Researcher: The target is the pyocin activator protein PrtN.

Target sequence: MTGNYMRQRKLIIEYTSKQMIMQKYGPLLSLEEIRDVLKYKTEEAVKKAYYKGTLPIKLVKIEGRAGLFCSAQAIADYIDQVDKEGSENVMA

Starting minibinder: DPEFEALFAPEAAKVRREIKRDLRAAVRKARRETGDPEFQVKEDPQLFVNLVFAVRDKLRKAGHRASLKITLKFVNKILLEIDDEQ

The two are predicted to dock like this:
Amino acid sequence: MTGNYMRQRKLIIEYTSKQMIMQKYGPLLSLEEIRDVLKYKTEEAVKKAYYKGTLPIKLVKIEGRAGLFCSAQAIADYIDQVDKEGSENVMA
Amino acid sequence: DPEFEALFAPEAAKVRREIKRDLRAAVRKARRETGDPEFQVKEDPQLFVNLVFAVRDKLRKAGHRASLKITLKFVNKILLEIDDEQ
């Protein structure tokens, strides 16, 4: 007699962008992780964009930790916004 | 959705085949490591999400600008195809 513990065939996984970012990076992303997820070439490029005001996310300092960070929520919100706006005109 | 449809167009066939090959390898590795020949990579959220990001990276390097959600749908579809072949 088998119950609901049988292996689910054809499992479909739906994750939000936030859940995927949280799973891969955790709740806070370091500069290297921000570089990775936003596909900048270097951490310096991320910092340049930040200080020029062209980085589309806010960076924060955390007491007792060196460097700048961004929340997974902020990254997810940005990715969702870009996906919504750019689906028509991403090429270019 | 044109981004999703583009992933199945002839222009994407090479990268799609490469991705399917990579995902088959990941399924085999996961089954070997867990000792469960019926293991589904979707049962391990860390593994599954890592695969989604790896596929997104490969698509972008091949010139496809798949969103994260479109990539998730694409990976789900390819994994279903692999499961149906097994």

Modeller: All structures and binding effects here are computed, not measured.

Researcher: True or false: mutating the binder with D36Y and L72Y would cost it binding.

Modeller: True, the predicted loss is large. Originally, loop residue Asp36 forms a salt bridge with target Arg7, and Leu72 in helix 4 lies against target Glu14, Tyr15 and Met20. The variant cannot be placed reliably, so neither tyrosine can be singled out. The starting design remains our template.

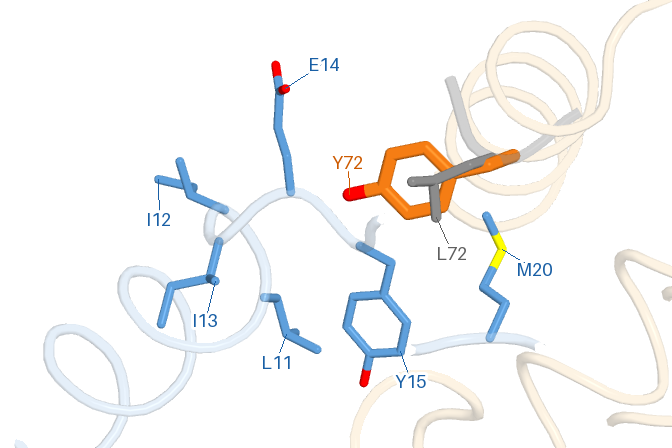
L72Y near target Glu14, Tyr15 and Met20, with the old side chain gray, the new one orange and target residues blue. The close-ups each come from a single predicted structure, whose polar contacts are dashed; only those that persist from model to model count as bonds in the text.

Researcher: Is binding worse or better with Q40S and L72P?

Modeller: Far worse in the prediction, with no dependable pose. Loop residue Gln40 only grazes target Gln8, so I suspect the proline, which removes leucine's packing surface and may distort helix 4.

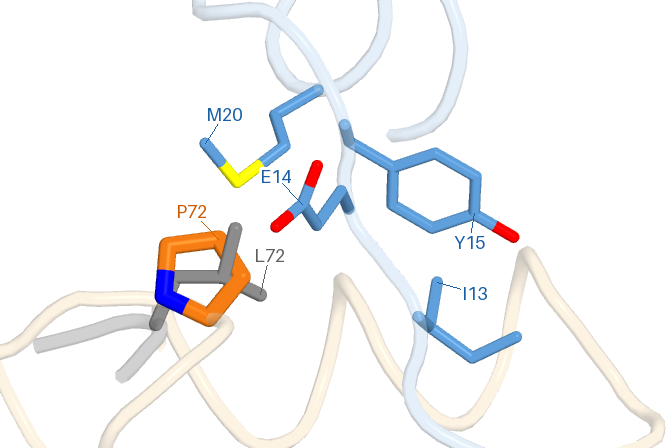
L72P overlaid on the earlier pose, near target Glu14, Tyr15 and Met20.

Researcher: Are V49Y and D57M favourable or unfavourable together?

Modeller: Strongly unfavourable, as modelled. In the template's helix 3, Val49 nestles among target Tyr15, Met20 and Gln23, while Asp57 pairs with target Lys39. Crowding and a lost charge pair are plausible causes, though the variant's position is uncertain.

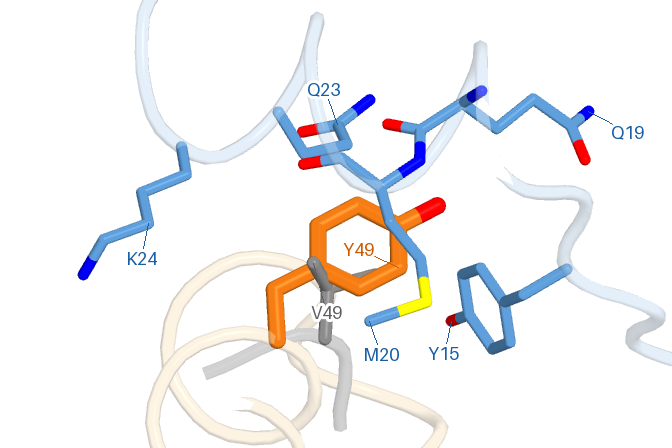
V49Y among target Tyr15, Met20 and Gln23.

Researcher: How would you rate V49Q with R65W?

Modeller: Most likely very harmful; no trustworthy pose emerges. Glutamine puts a longer, polar group in valine's packing site, and tryptophan replaces a loop arginine resting on target Val90. Either could be responsible.

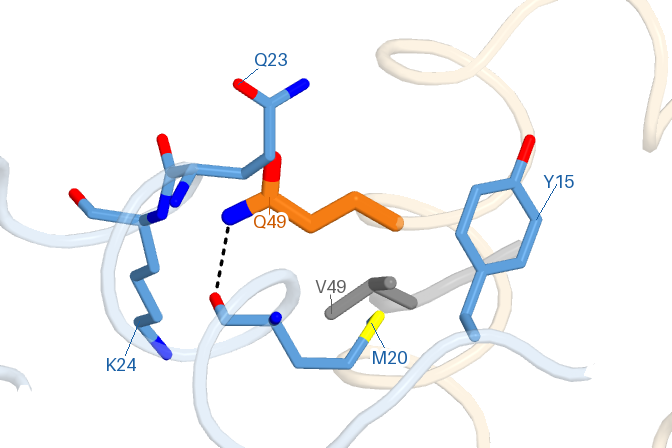
V49Q beside target Tyr15, Met20 and Gln23.

Researcher: Is a variant with K42P and L80E likely to gain or lose affinity?

Modeller: It is predicted to gain, and becomes the template. In the binder's loop, Pro42 keeps lysine's packing against target Leu11 and Ile13 but loses its hydrogen bond to the Leu11 backbone. Glu80 in helix 4 gives up leucine's contacts with target Lys10 and Ile12, and the salt bridges to target Arg7 also go. These losses don't explain the gain; perhaps proline stiffens the loop.

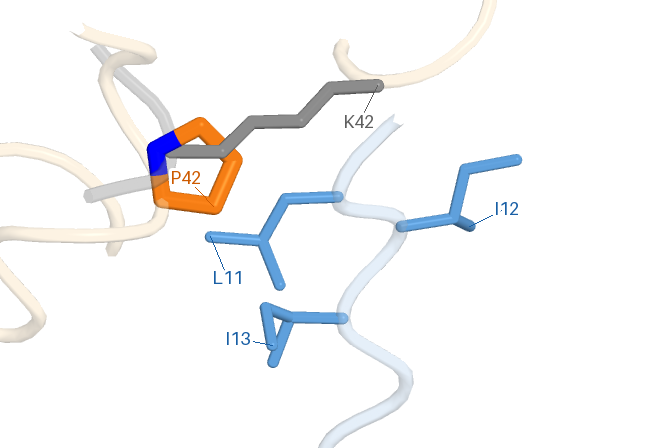
K42P beside target Leu11, Ile12 and Ile13.

Researcher: Q40L with K73R: good idea or bad idea?

Modeller: Bad idea; predicted binding drops sharply. Binder Gln40 now lies against target Leu11, while Lys73 in helix 4 has no stable partner. Without a reliable pose for the variant, the cause is unclear.

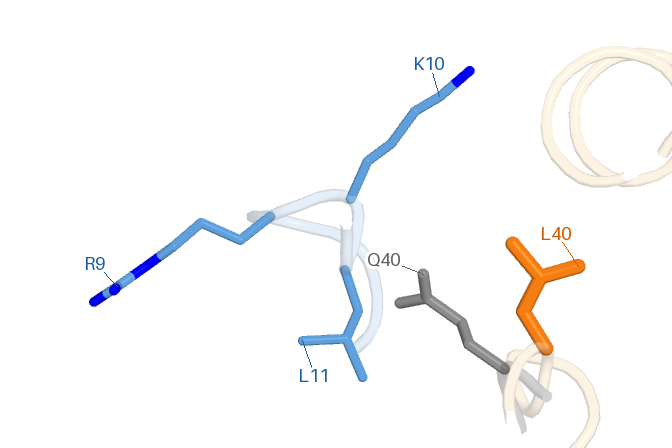
Q40L overlaid on the earlier pose, near target Arg9, Lys10 and Leu11.

Researcher: True or false: L68F, L72Q and D84E would cost some binding.

Modeller: False; predicted binding improves, and these helix 4 mutations join the template. Phe68 keeps leucine's contacts with target Ser17, Met20 and Ile79 and adds Ile21, though a backbone hydrogen bond to target Asp83 goes. Gln72 trades packing on target Met20 for Glu14, stays against Tyr15 and hydrogen-bonds to its backbone. Glu84 loses aspartate's salt bridge to target Lys10. Fuller hydrophobic packing and the new hydrogen bond may outweigh the losses, but this round cannot divide the credit.

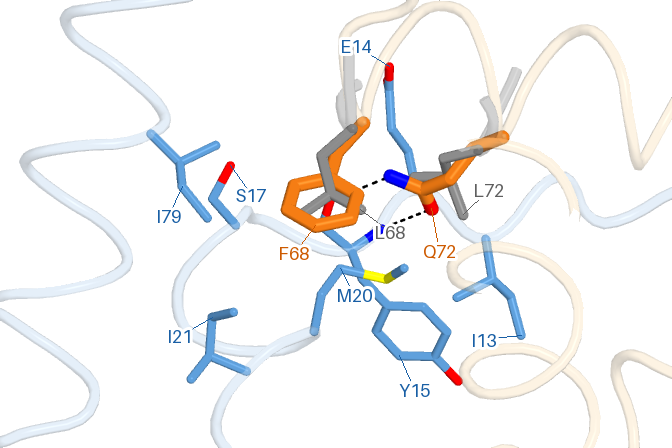
L68F and L72Q with target Glu14, Tyr15, Met20, Ile21 and Ile79.

Researcher: Is binding worse or better with E38N, R56K and F68L?

Modeller: Worse, by prediction. The binder's loop loses the backbone hydrogen bond from Glu38 to target Arg7, and helix 3 loses the salt bridge from Arg56 to target Asp83. Leu68 falls short of target Ile21, which hints that the larger ring is useful.

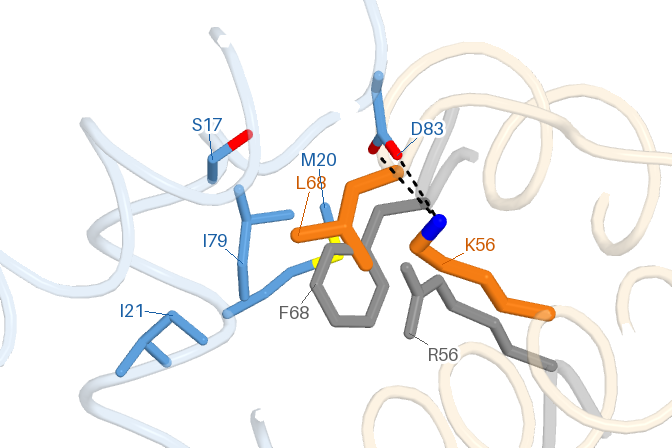
F68L and R56K with target Met20, Ile21, Ile79 and Asp83.

Researcher: Is F68L with Q72A favourable or unfavourable?

Modeller: Very unfavourable, as computed. Both smaller side chains touch only target Met20, and alanine cannot make glutamine's hydrogen bond to the target Tyr15 backbone. Trimming both probably loosens helix 4's hold.

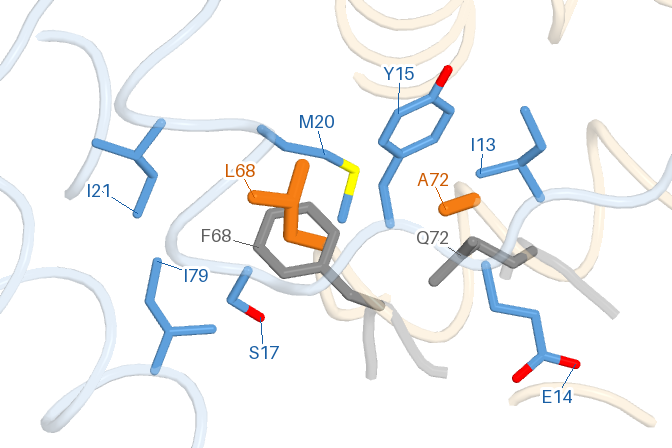
F68L and Q72A with target Tyr15, Met20 and Ile21.

Researcher: Rate E38D with Q46L.

Modeller: Harmful, going by the prediction. Gln46 in helix 3 hydrogen-bonds to both the backbone and side chain of target Gln23; leucine lacks the amide and merely brushes it. Binder Asp38 also loses the backbone bond to target Arg7, so both may contribute.

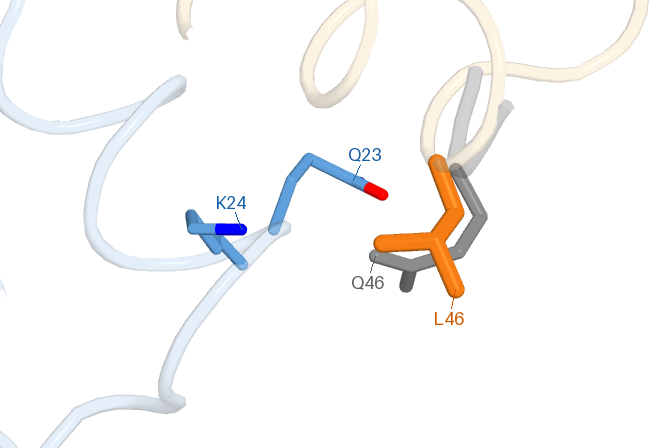
Q46L beside target Gln23 and Lys24.

Researcher: Would Q40F, P45I and F68Y gain or lose affinity?

Modeller: They are expected to lose it, and the pose shifts. Phe40 still meets target Arg9, and Ile45 in helix 3 packs more closely than proline against target Tyr15 and Gln23. But Tyr68 retains only target Ile79, and binder Gln46 loses its hydrogen bonds. The added hydroxyl may suit that largely hydrophobic patch poorly.

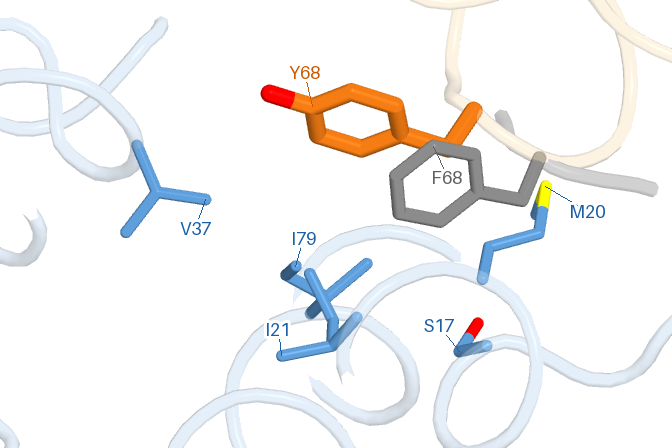
F68Y near target Ser17, Met20, Ile21 and Ile79.

Researcher: Q40W plus V49S: good idea or bad?

Modeller: Bad; modelled binding drops. Trp40 moves from target Arg9 to Lys10 and bonds to the Leu11 backbone. Ser49 keeps target Met20 and hydrogen-bonds to Gln23, but loses valine's packing on Tyr15, while binder Gln46 loses its bonds to target Gln23. The new polar contacts apparently don't compensate.

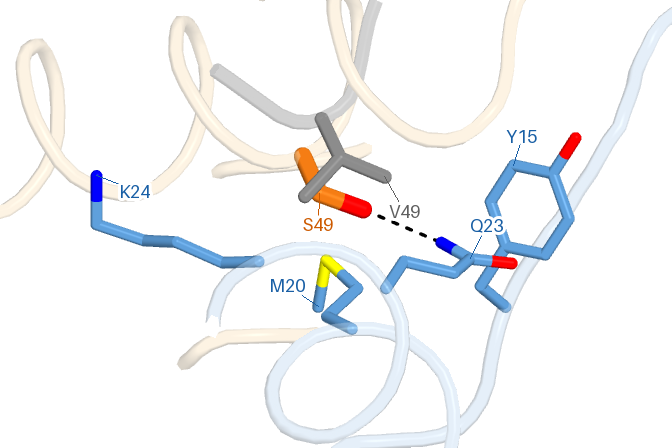
V49S among target Tyr15, Met20 and Gln23.

Researcher: True or false: E38T, V49L and F53E would weaken binding.

Modeller: True, severely in the prediction, leaving no credible pose. Phe53 in helix 3 covers target Met20, Ile21, Lys24 and Tyr25, and burying a charge there is probably costly. Changing the binder's Glu38 and closely packed Val49 could hurt too.

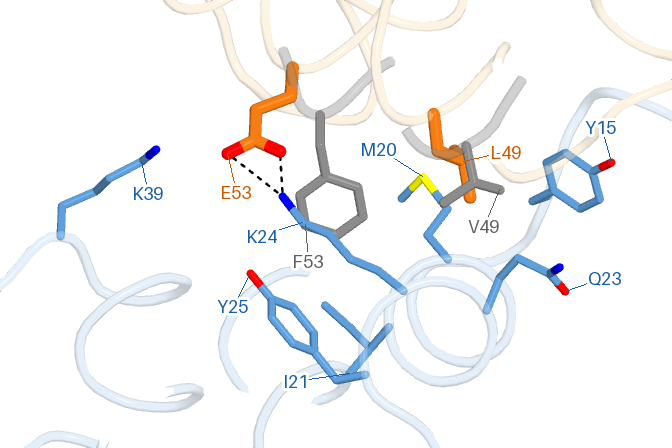
F53E and V49L with target Tyr15, Met20, Ile21, Lys24 and Tyr25.

Researcher: Worse or better with F39Y and E43Q?

Modeller: Neither; predicted binding is about the same, so the template stays. In the binder's loop, Tyr39 loses a glancing contact with target Arg7, and Gln43 swaps a salt bridge to Arg7 for packing on target Leu11. New hydrogen bonds from binder Gln40 to the target backbone may offset that.

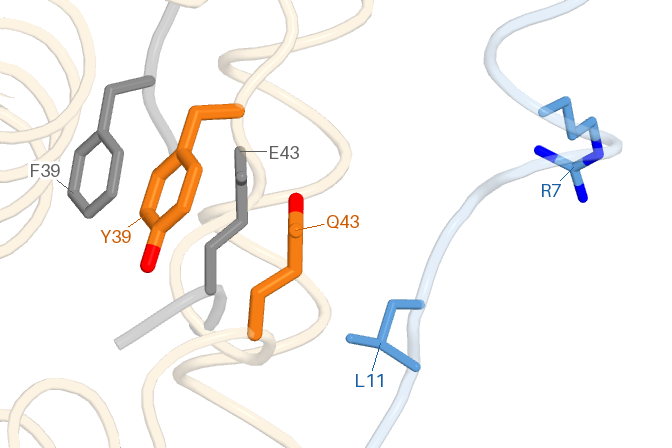
E43Q and F39Y near target Arg7 and Leu11.

Researcher: Is F48Y with R56K favourable or unfavourable?

Modeller: Favourable, as modelled, and both helix 3 mutations enter the template. Tyr48 keeps phenylalanine's contact with target Tyr15 and also reaches Ile13. Lys56 this time preserves the salt bridge to target Asp83. Binder Val49 gains target Lys24, and binder Arg65 gains target Val82 and Asp83. Broader packing may explain the gain, though neither mutation is tested alone.

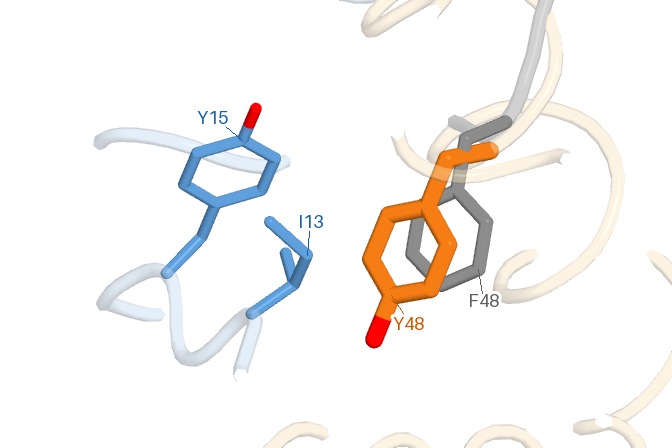
F48Y beside target Ile13 and Tyr15.

Researcher: How do you rate E38D with E84A?

Modeller: Most likely neutral, and neither is kept. Binder position 38 only skims the target around Arg7 before and after, and position 84 has no lasting contact either way, so little seems at stake.

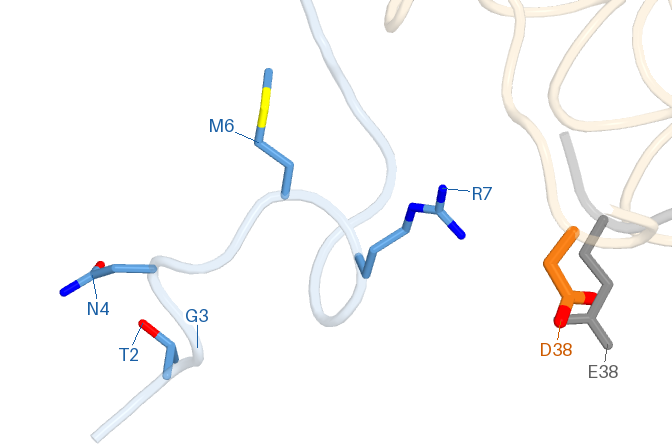
E38D near target Asn4, Met6 and Arg7.

Researcher: Would K73R and D83E on the binder gain or lose affinity?

Modeller: Likely neither; computed affinity holds, as does the template. Both helix 4 positions start without a stable partner. Glu83 still has none, while Arg73 forms a salt bridge with target Glu14, perhaps too exposed to water to add much.

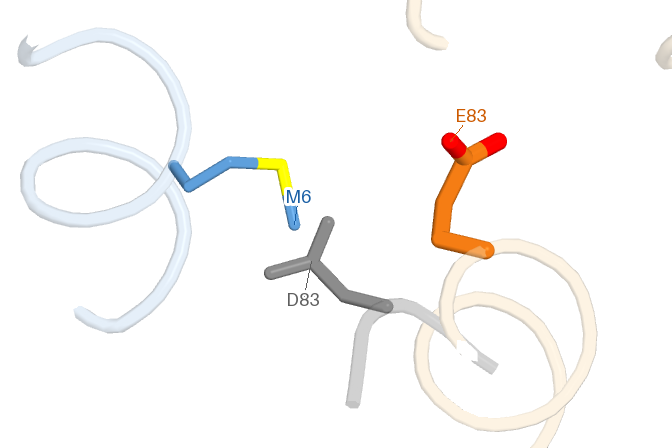
The binder's D83E with target Met6.

Researcher: E43M, P45K and Y48F: good idea or bad?

Modeller: Neither, really; predicted binding holds steady, and none is adopted. Met43, like glutamate, hardly meets target Leu11. Phe48 loses target Ile13, and hydrogen bonds to target Lys24 and the Gln23 backbone go. Closer packing of Lys45 against target Tyr15 and Gln23 may balance this.

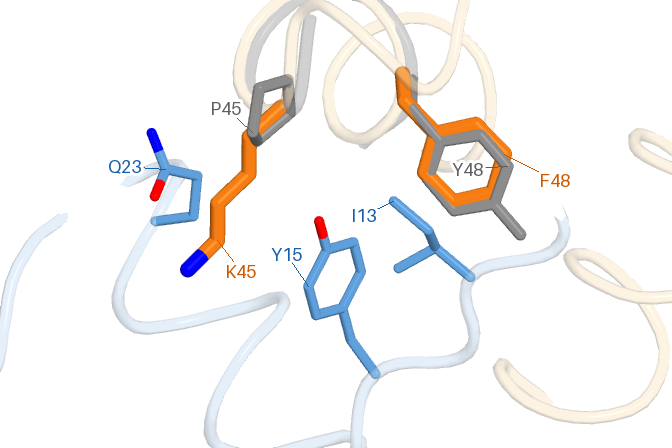
Y48F and P45K with target Ile13, Tyr15 and Gln23.

Researcher: Which design is best overall?

Modeller: The one carrying K42P, F48Y, R56K, L68F, L72Q, L80E and D84E. It is predicted to bind far better than the start, with a confidently modelled interface.

Final sequence: DPEFEALFAPEAAKVRREIKRDLRAAVRKARRETGDPEFQVPEDPQLYVNLVFAVKDKLRKAGHRASFKITQKFVNKILEEIDEEQ

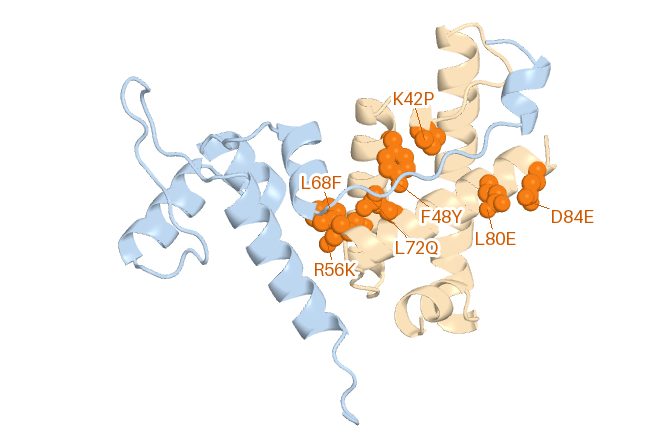
The final complex, with the target pale blue, the binder pale orange and side chains that differ from the start as orange spheres.

Researcher: What does this target want from a binder?

Modeller: The predictions favour hydrophobic cover around target Met20 and Ile21, from compact Val49 and Val52 and aromatic Phe53 and Phe68. Alongside, the binder's Pro42 and Tyr48 pack along target Leu11, Ile13 and Tyr15.

Around that core, they favour amides that reach the target's backbone: Gln46 to target Gln23, Gln72 to target Tyr15 and Asn76 to target Ile13. Complementary charges complete the interface, with Lys56 and Arg65 facing target Asp83, and Asp57 facing target Lys39, though an extra salt bridge need not help.

They argue against replacing the binder's Val49, removing the amide at 46, putting a charge at 53, swapping Phe68 for leucine or tyrosine, or placing proline, tyrosine or alanine at 72. Since those mutations all come with others, each warning is an inference.